# Designing a minibinder for a peptidyl-prolyl isomerase

The target is a peptidyl-prolyl cis-trans isomerase from Rhodobacterales.

Target sequence: MRKLVLLLSLAAASPALATGLDIQIQGEAQGTVHVDLFEDVAPNHVERITALAERGAYDGVAFHRVIEGFMAQTGDVQYGKVEGGDMSRAGFGGSDLPDLEQEFSDRPFTRGTVGMARSGASVDSANSQFFIMFNSAPHLDGQYTVVGEVTEGMEIIDEVKRGAGQSGAVSGAPDIMESVTVTD

Starting binder sequence: SDLYEEFYDLFQGSNVLDPYLEEMLKNMSEEEFEELAKYFEEKYKDDEVIKKAMEDVRKVYEKLKQ

In silico complex, binder last:
């Protein structure tokens, strides 16, 4: 009986749980968003996101570019912070880690899909920024790395402050990721 | 100021490409693009962030015109 209980306790480590993020959003939108990360699709991008989240690099990072009907973009850990950044440069920054090679897949960009931002100049230039789709955008399919999907709190993402101009750059007080926590 | 907003859209749109930016660049002649690019390169010649962003936009334009 004791040996069987010990074996059951050791087997309680569940290797099949998907890696995810809990994102605490603060601002006009407020609440917890859960993202499932697709380690099997984009292992190096998932490793990047989780490493930055574990270091607190995403804490306080703004949704700096938000385009109605398209996507909400965040994750500029260099400039995209109201405190310690430079919001006039939000979108141009990344982490001090090397850029990532693309991990393109057959997964389409649909509502709630999380993709990794990159420079238009290089498919191998993703770093720390990511975006969450409001709606389908088939022109992104096979051109950007899919890293995950929103599984809870998409209605909170729907409330993130929109940018006013064609760029979608958010003016005034943005919504922020107050904290980003890796989940199992 | 309108010209600045247009160029800002070019920078940000190259990060996560939207169809508006792609269509605008495709329809811009080489002369029009070079005139716009030289304007911003001169105006922001002392801004290393803008200079890097301009290098990227030039590469995107070249790809779309191939």
């Amino acid at each position: 009986m004791r040996k069987l209980v010990l074996l059951l306790s050791l087997a309680a480590a569940s290797p099949a749980l998907a890696t995810g993020l809990d994102i605490q959003i603060q601002g006009e939108a407020q609440g917890t968003v859960h993202v499932d990360l697709f380690e099997d699709v984009a292992p190096n991008h998932v490793e990047r996101i989780t490493a930055l989240a574990e270091r607190g690099a995403y804490d306080g990072v703004a949704f700096h570019r938000v385009i109605e009907g398209f996507m909400a973009q965040t994750g500029d850990v260099q400039y995209g912070k109201v405190e310690g950044g430079d919001m006039s440069r939000a979108g141009f920054g990344g982490s001090d880690l090397p850029d990532l090679e693309q991990e393109f897949s057959d997964r389409p960009f649909t509502r709630g899909t999380v993709g990794m931002a990159r420079s238009g100049a290089s498919v191998d230039s993703a770093n720390s920024q990511f975006f969450i789709m409001f709606n389908s955008a088939p022109h992104l399919d096979g051109q950007y790395t899919v890293v995950g999907e929103v599984t809870e709190g998409m209605e909170i993402i729907d409330e993130v402050k929109r940018g006013a101009g064609q760029s979608g750059a958010v003016s005034g007080a943005p919504d922020i990721m107050e904290s980003v926590t890796v989940t199992d | 100021s309108d010209l600045y907003e247009e160029f800002y859209d070019l920078f940000q749109g190259s990060n996560v490409l939207d169809p508006y930016l792609e269509e605008m660049l495709k329809n811009m002649s080489e002369e029009e693009f070079e005139e716009l690019a030289k304007y911003f390169e001169e105006k922001y010649k002392d801004d290393e962030v803008i200079k890097k962003a301009m290098e990227d936009v030039r590469k995107v334009y070249e790809k779309l015109k191939q």

Every structure and binding effect described here is a computed prediction, and none has been measured.

## The binder's central loop and the target's Arg89

What happens if we mutate serine 14 to asparagine, in the binder's central loop?

Result: Predicted binding is essentially unchanged. Ser14 makes a backbone hydrogen bond with the target's Gly120, whereas Asn14 bonds to Gln73 and rests against Ala117, Arg118 and Gln129. Its binder neighbors Asn15, Val16 and Asp18 lose contacts, so the changes may cancel. The starting design remains the running best.

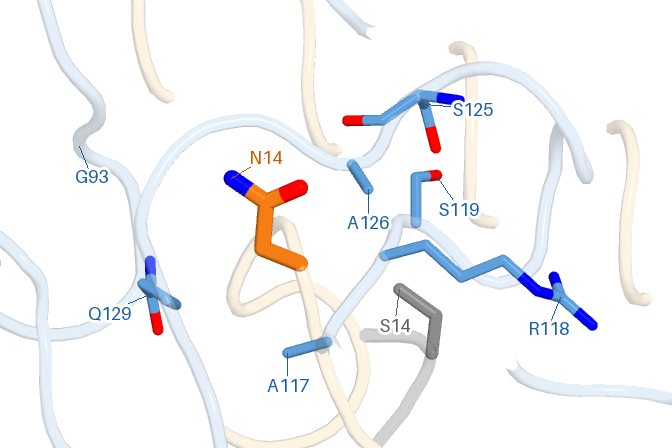
Serine 14 to asparagine near the target's Arg118 and Gln129, with the old binder laid onto the new pose, the old side chain gray, the new one orange and target residues blue. Throughout, dashed lines are the polar contacts of just the one model drawn; the discussion ignores those that don't recur across predictions.

Can aspartate 47 to tryptophan work in the loop before the binder's fourth helix?

Result: The design scores far below the running best. Asp47 forms a salt bridge with the target's Arg89, which neutral tryptophan cannot do. That loss is a likely cause, though the variant cannot be placed reliably on the target.

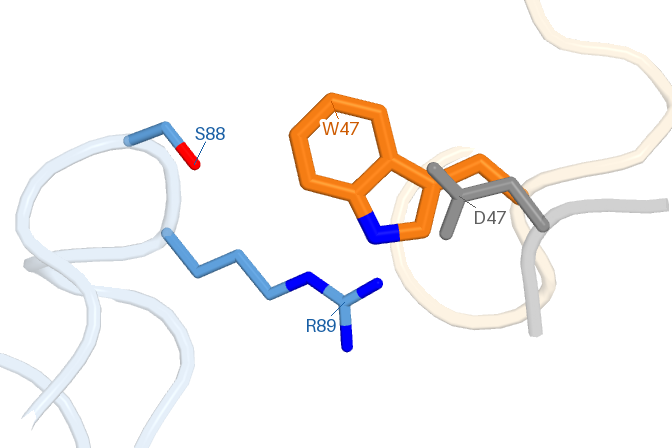
Aspartate 47 to tryptophan, beside the target's Ser88 and Arg89.

What about glycine 13 to glutamine in the first helix, with valine 49 to tyrosine in the fourth?

Result: Predicted binding is reduced. Gly13 only grazes the target's Arg65, while Val49 lies against Arg89 and Phe92. Both replacements add bulk and might crowd the interface, but the new pose is too uncertain to tell.

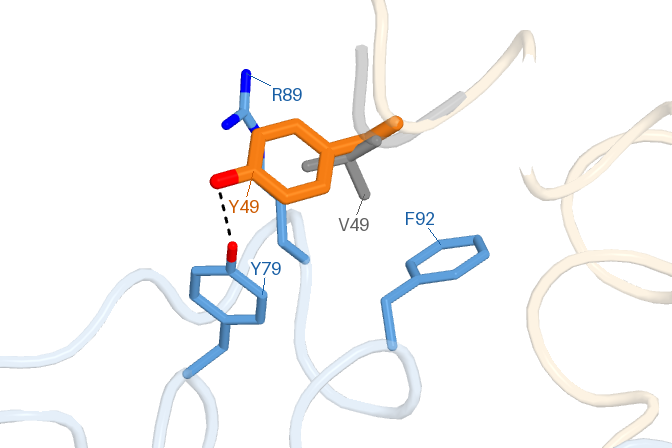
Valine 49 to tyrosine, with the target's Tyr79, Arg89 and Phe92.

Back in the central loop, how does leucine 17 to tyrosine fare?

Result: It scores about level with the running best and is not kept. Leu17 uses its backbone to hydrogen-bond with the target's His139 and Tyr144. Tyr17 keeps only the Tyr144 bond but leans on His139, Leu140 and Tyr144, apparently an even trade.

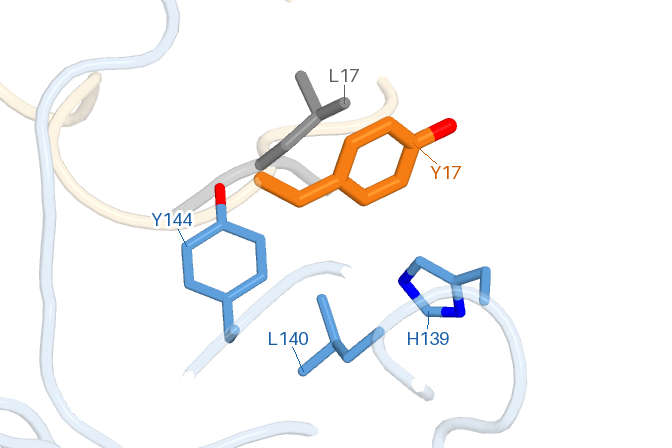
Leucine 17 to tyrosine, near the target's His139, Leu140 and Tyr144.

## The loop and its neighboring helices

Suppose we combine valine 16 to tyrosine with valine 49 to glutamate?

Result: The calculation strongly disfavors the pair. Val16 nestles among the target's Phe70, Ala117, Phe131 and Leu140, with its backbone bonded to Arg65. Tyrosine may be too large for this hydrophobic pocket, while glutamate brings charge next to the target's Phe92. Without a dependable pose, neither mutation can be singled out.

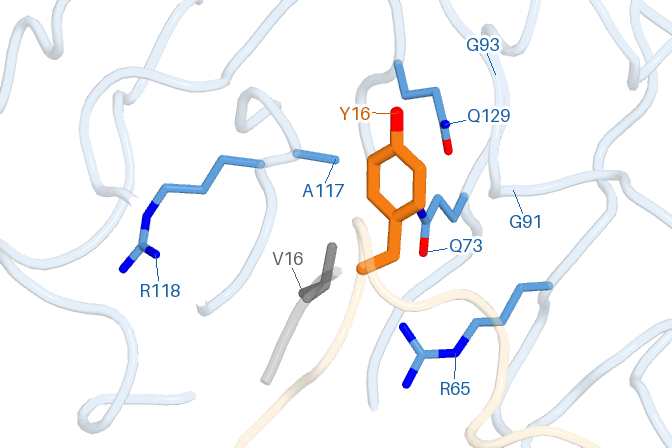
Valine 16 to tyrosine near the target's Arg65, Gln73 and Ala117, with the variant laid onto the earlier design's pose.

Does aspartate 47 to phenylalanine behave differently from tryptophan?

Result: Predicted binding again falls sharply, and no trustworthy pose emerges. Rings of either size give up the salt bridge to the target's Arg89, suggesting that this position needs the negative charge.

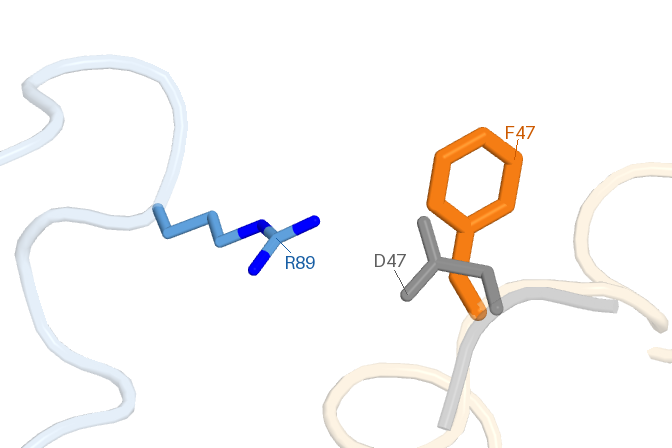
Aspartate 47 to phenylalanine, beside the target's Arg89.

What follows from serine 14 to histidine plus proline 19 to glutamate, at the start of the second helix?

Result: The calculation shows no clear preference, so the running best stands. His14 retains the backbone bond to the target's Gly120, and Glu19 touches the target's His139 as proline does, although the binder's Leu17 loses its bond there. Backbone hydrogen bonds can survive a change of side chain, which may explain the tolerance.

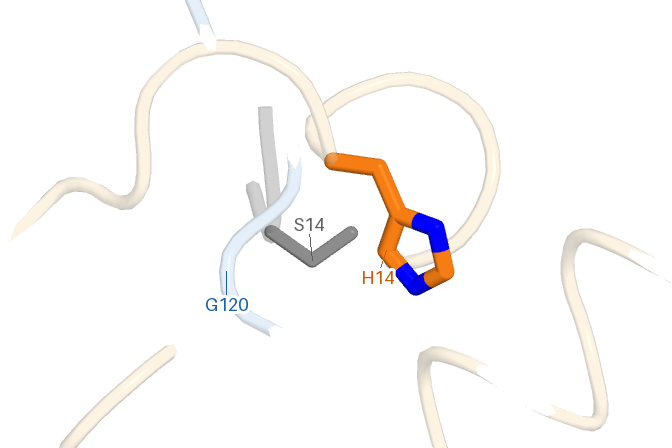
Serine 14 to histidine, with the target's Gly120.

How does the binder take aspartate 9 to tyrosine, aspartate 47 to tyrosine and valine 49 to lysine together?

Result: The design lands far below the running best, with its placement unresolved. Asp9's hydrogen bond to the target's Ser167 backbone is at stake, Asp47's salt bridge is removed, and lysine puts positive charge near the target's Arg89. The earlier losses at position 47 suggest that this mutation alone could suffice.

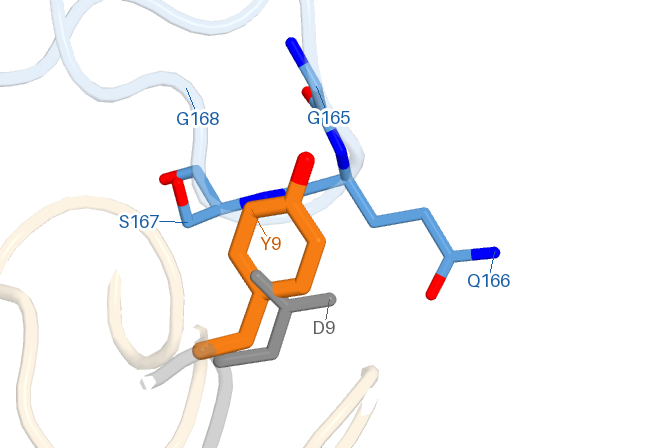
Aspartate 9 to tyrosine near the target's Gln166 and Ser167, with the variant laid onto the earlier design's pose.

And asparagine 15 to methionine, aspartate 18 to isoleucine and aspartate 56 to threonine?

Result: Predicted binding is greatly reduced. The original side chains all make polar links to the target: Asn15 to the Gly91 backbone, Asp18 to Arg65 through a salt bridge, and Asp56 to Ser119. Methionine and isoleucine cannot reproduce such links, but the uncertain pose leaves each mutation's share unknown.

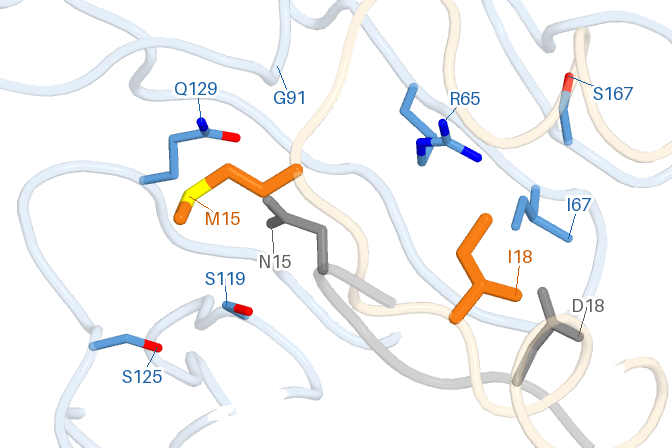
Asparagine 15 to methionine and aspartate 18 to isoleucine, with the target's Arg65, Ile67 and Gly91.

## Around the target's Phe92 and Arg118

What do phenylalanine 11 to leucine, serine 14 to glutamine and asparagine 15 to lysine do together?

Result: The modelled interface improves greatly, and this design becomes the running best. Leu11 keeps the first helix's contact with the target's Phe92, and Gln14 reaches the Gly120 backbone with its side chain. Lys15 gives up the bond to Gly91 but keeps the backbone bond with Arg118 and now lies against that residue.

Nearby, the binder's Gln12, Gly13 and Val16 gain contacts with the target's Phe92, Arg65 and Met71, respectively. The loop seems to seat more snugly, though the credit belongs to the mutations as a group.

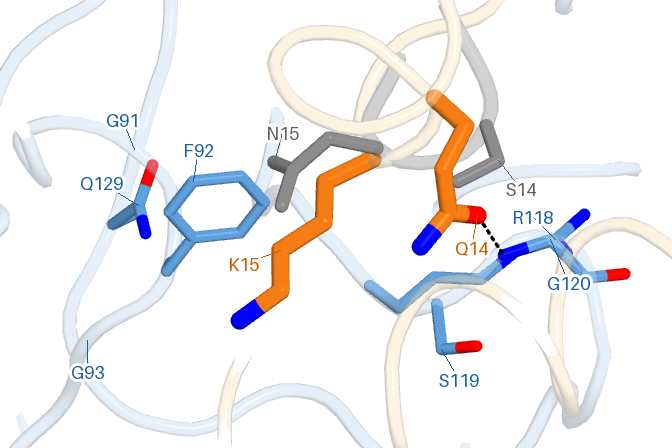
Asparagine 15 to lysine and serine 14 to glutamine, near the target's Gly91, Arg118 and Gly120.

On that background, what does valine 49 to asparagine do alone?

Result: The calculation favors it, and it joins the running best. Valine offers only nonpolar contact with the target's Arg89 and Phe92. Asparagine stays against Phe92 and hydrogen-bonds to Gln78 and Tyr79, so a small amide seems to suit this partly polar patch. The binder's Asp47 also gains a bond to the target's Tyr79, and Tyr44 meets Arg89, although the binder's Lys63 loses its hydrogen bonds.

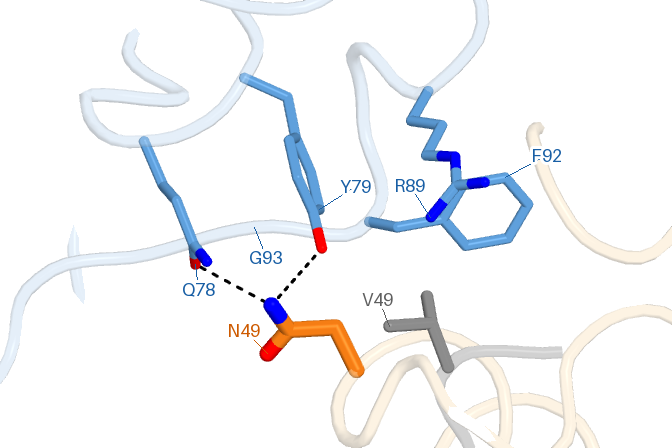
Valine 49 to asparagine, with the target's Gln78, Tyr79, Arg89 and Phe92.

What if we restore the original loop, with glutamine 14 to serine and lysine 15 to asparagine?

Result: The modelled interface deteriorates sharply. The old bond to the target's Gly91 returns, but the side-chain contacts with Gly120 and Arg118 go, and the binder's Val16 leaves the target's Met71. Since Leu11 is still present, the loop pair evidently matters in its own right.

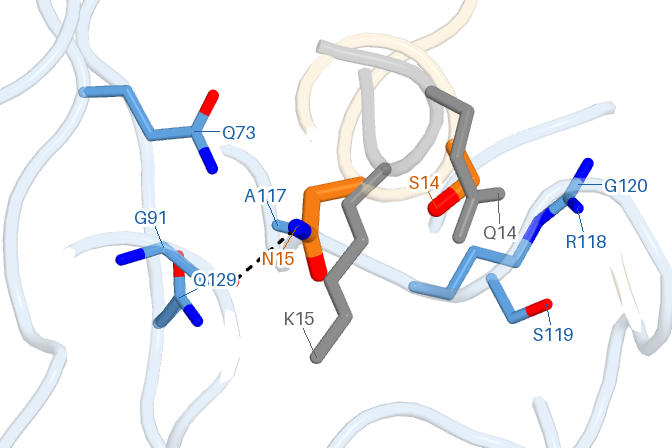
Lysine 15 to asparagine and glutamine 14 to serine, near the target's Gly91, Arg118 and Gly120.

## Charged side chains across the interface

How do aspartate 9 to arginine and glutamate 23 to lysine, in the first and second helices, compare?

Result: The design scores above the running best and replaces it. Asp9 now touches only the target's Ser167, while the longer arginine also reaches Ala169. Position 23 has no lasting target contact either way. The extra reach or the more positive overall charge could help, and this design cannot separate them.

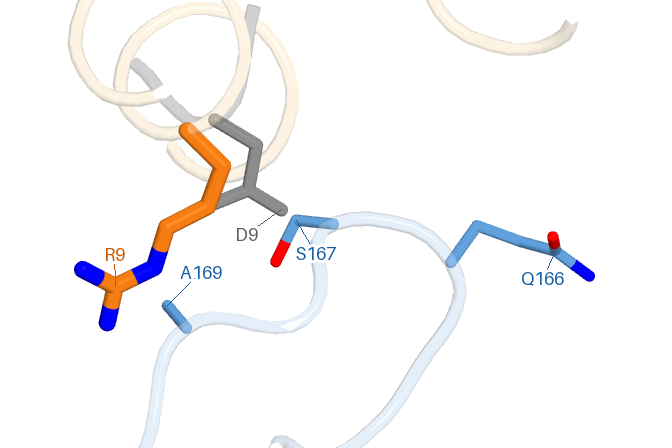
Aspartate 9 to arginine, with the target's Gln166, Ser167 and Ala169.

Can the loop take lysine 15 to phenylalanine?

Result: Predicted binding drops steeply. The backbone bond with the target's Arg118 survives, but the packing against it disappears. Asparagine also lacks that packing, so lysine's long, flexible side chain probably contributes here.

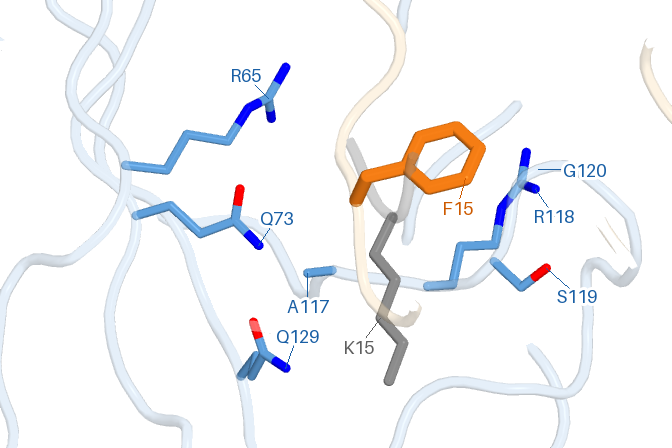
Lysine 15 to phenylalanine, near the target's Ala117, Arg118 and Ser119.

What comes of arginine 9 to glutamine, tyrosine 44 to glutamate in the third helix, and asparagine 49 to lysine?

Result: This combination is heavily disfavored by the calculation. Gln9 hydrogen-bonds to the target's Ser167 but loses Ala169, and Glu44 trades packing on Arg89 for a salt bridge. Lys49 touches the target's Gln78 and Tyr79 without asparagine's hydrogen bonds. That loss may matter, and the new salt bridge does not rescue the design.

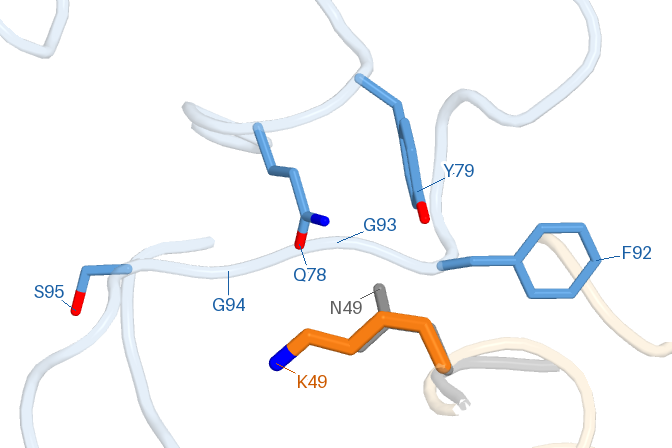
Asparagine 49 to lysine, with the target's Gln78, Tyr79 and Phe92.

Where do leucine 11 to alanine, aspartate 18 to glutamate and aspartate 47 to histidine leave us?

Result: The design scores far below the running best. Ala11 still touches the target's Phe92. Glu18 keeps its charge yet abandons the Arg65 salt bridge to lie against Ile67 and Phe70. His47 offers Arg89 only a hydrogen bond, and both it and the binder's Asn49 lose their bonds to Tyr79. The broken salt bridges are plausible causes, though neither is tested alone here.

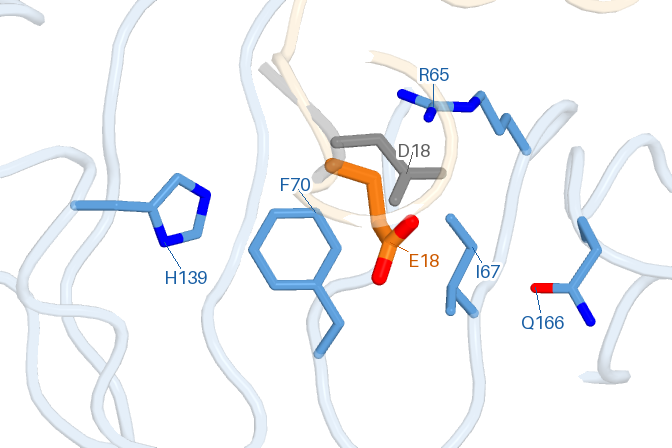
Aspartate 18 to glutamate, with the target's Arg65, Ile67 and Phe70.

## What this target wants from a binder

The best design overall carries Arg9, Leu11, Gln14, Lys15, Lys23 and Asn49, and its predicted binding is far better than the start's.

Final binder sequence: SDLYEEFYRLLQGQKVLDPYLEKMLKNMSEEEFEELAKYFEEKYKDDENIKKAMEDVRKVYEKLKQ

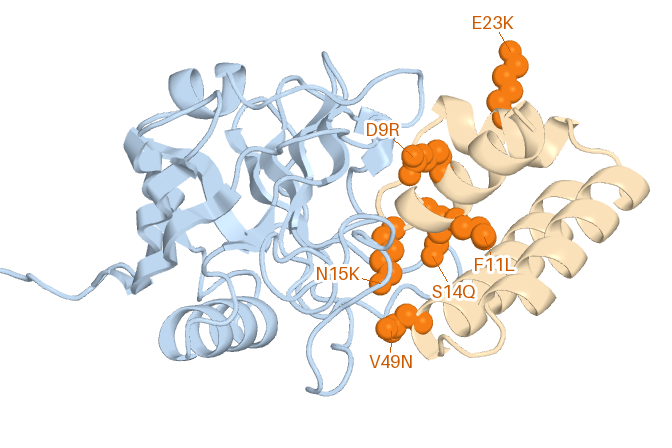
The final complex, with the target pale blue, the binder pale orange and side chains that differ from the start as orange spheres.

The predictions favor a binder loop held by backbone hydrogen bonds, with Gln14 reaching the target's Gly120, Lys15 lying along Arg118, and compact Val16 against Phe70, Met71 and Phe131. They favor keeping aspartates at binder positions 18 and 47, opposite the target's Arg65 and Arg89, with the clearer evidence at 47. Position 49 does best with a small amide that bonds to the target's Gln78 and Tyr79, while the binder's Leu11 and Ala53 help cover Phe92. Arg9 and Lys23 are favored as a pair.

The calculations argue against aromatic rings at binder positions 15 and 47. Less certainly, because other mutations accompany them, they discourage tyrosine at 16, replacing Asp18 even with glutamate, and bulky or charged side chains at 49.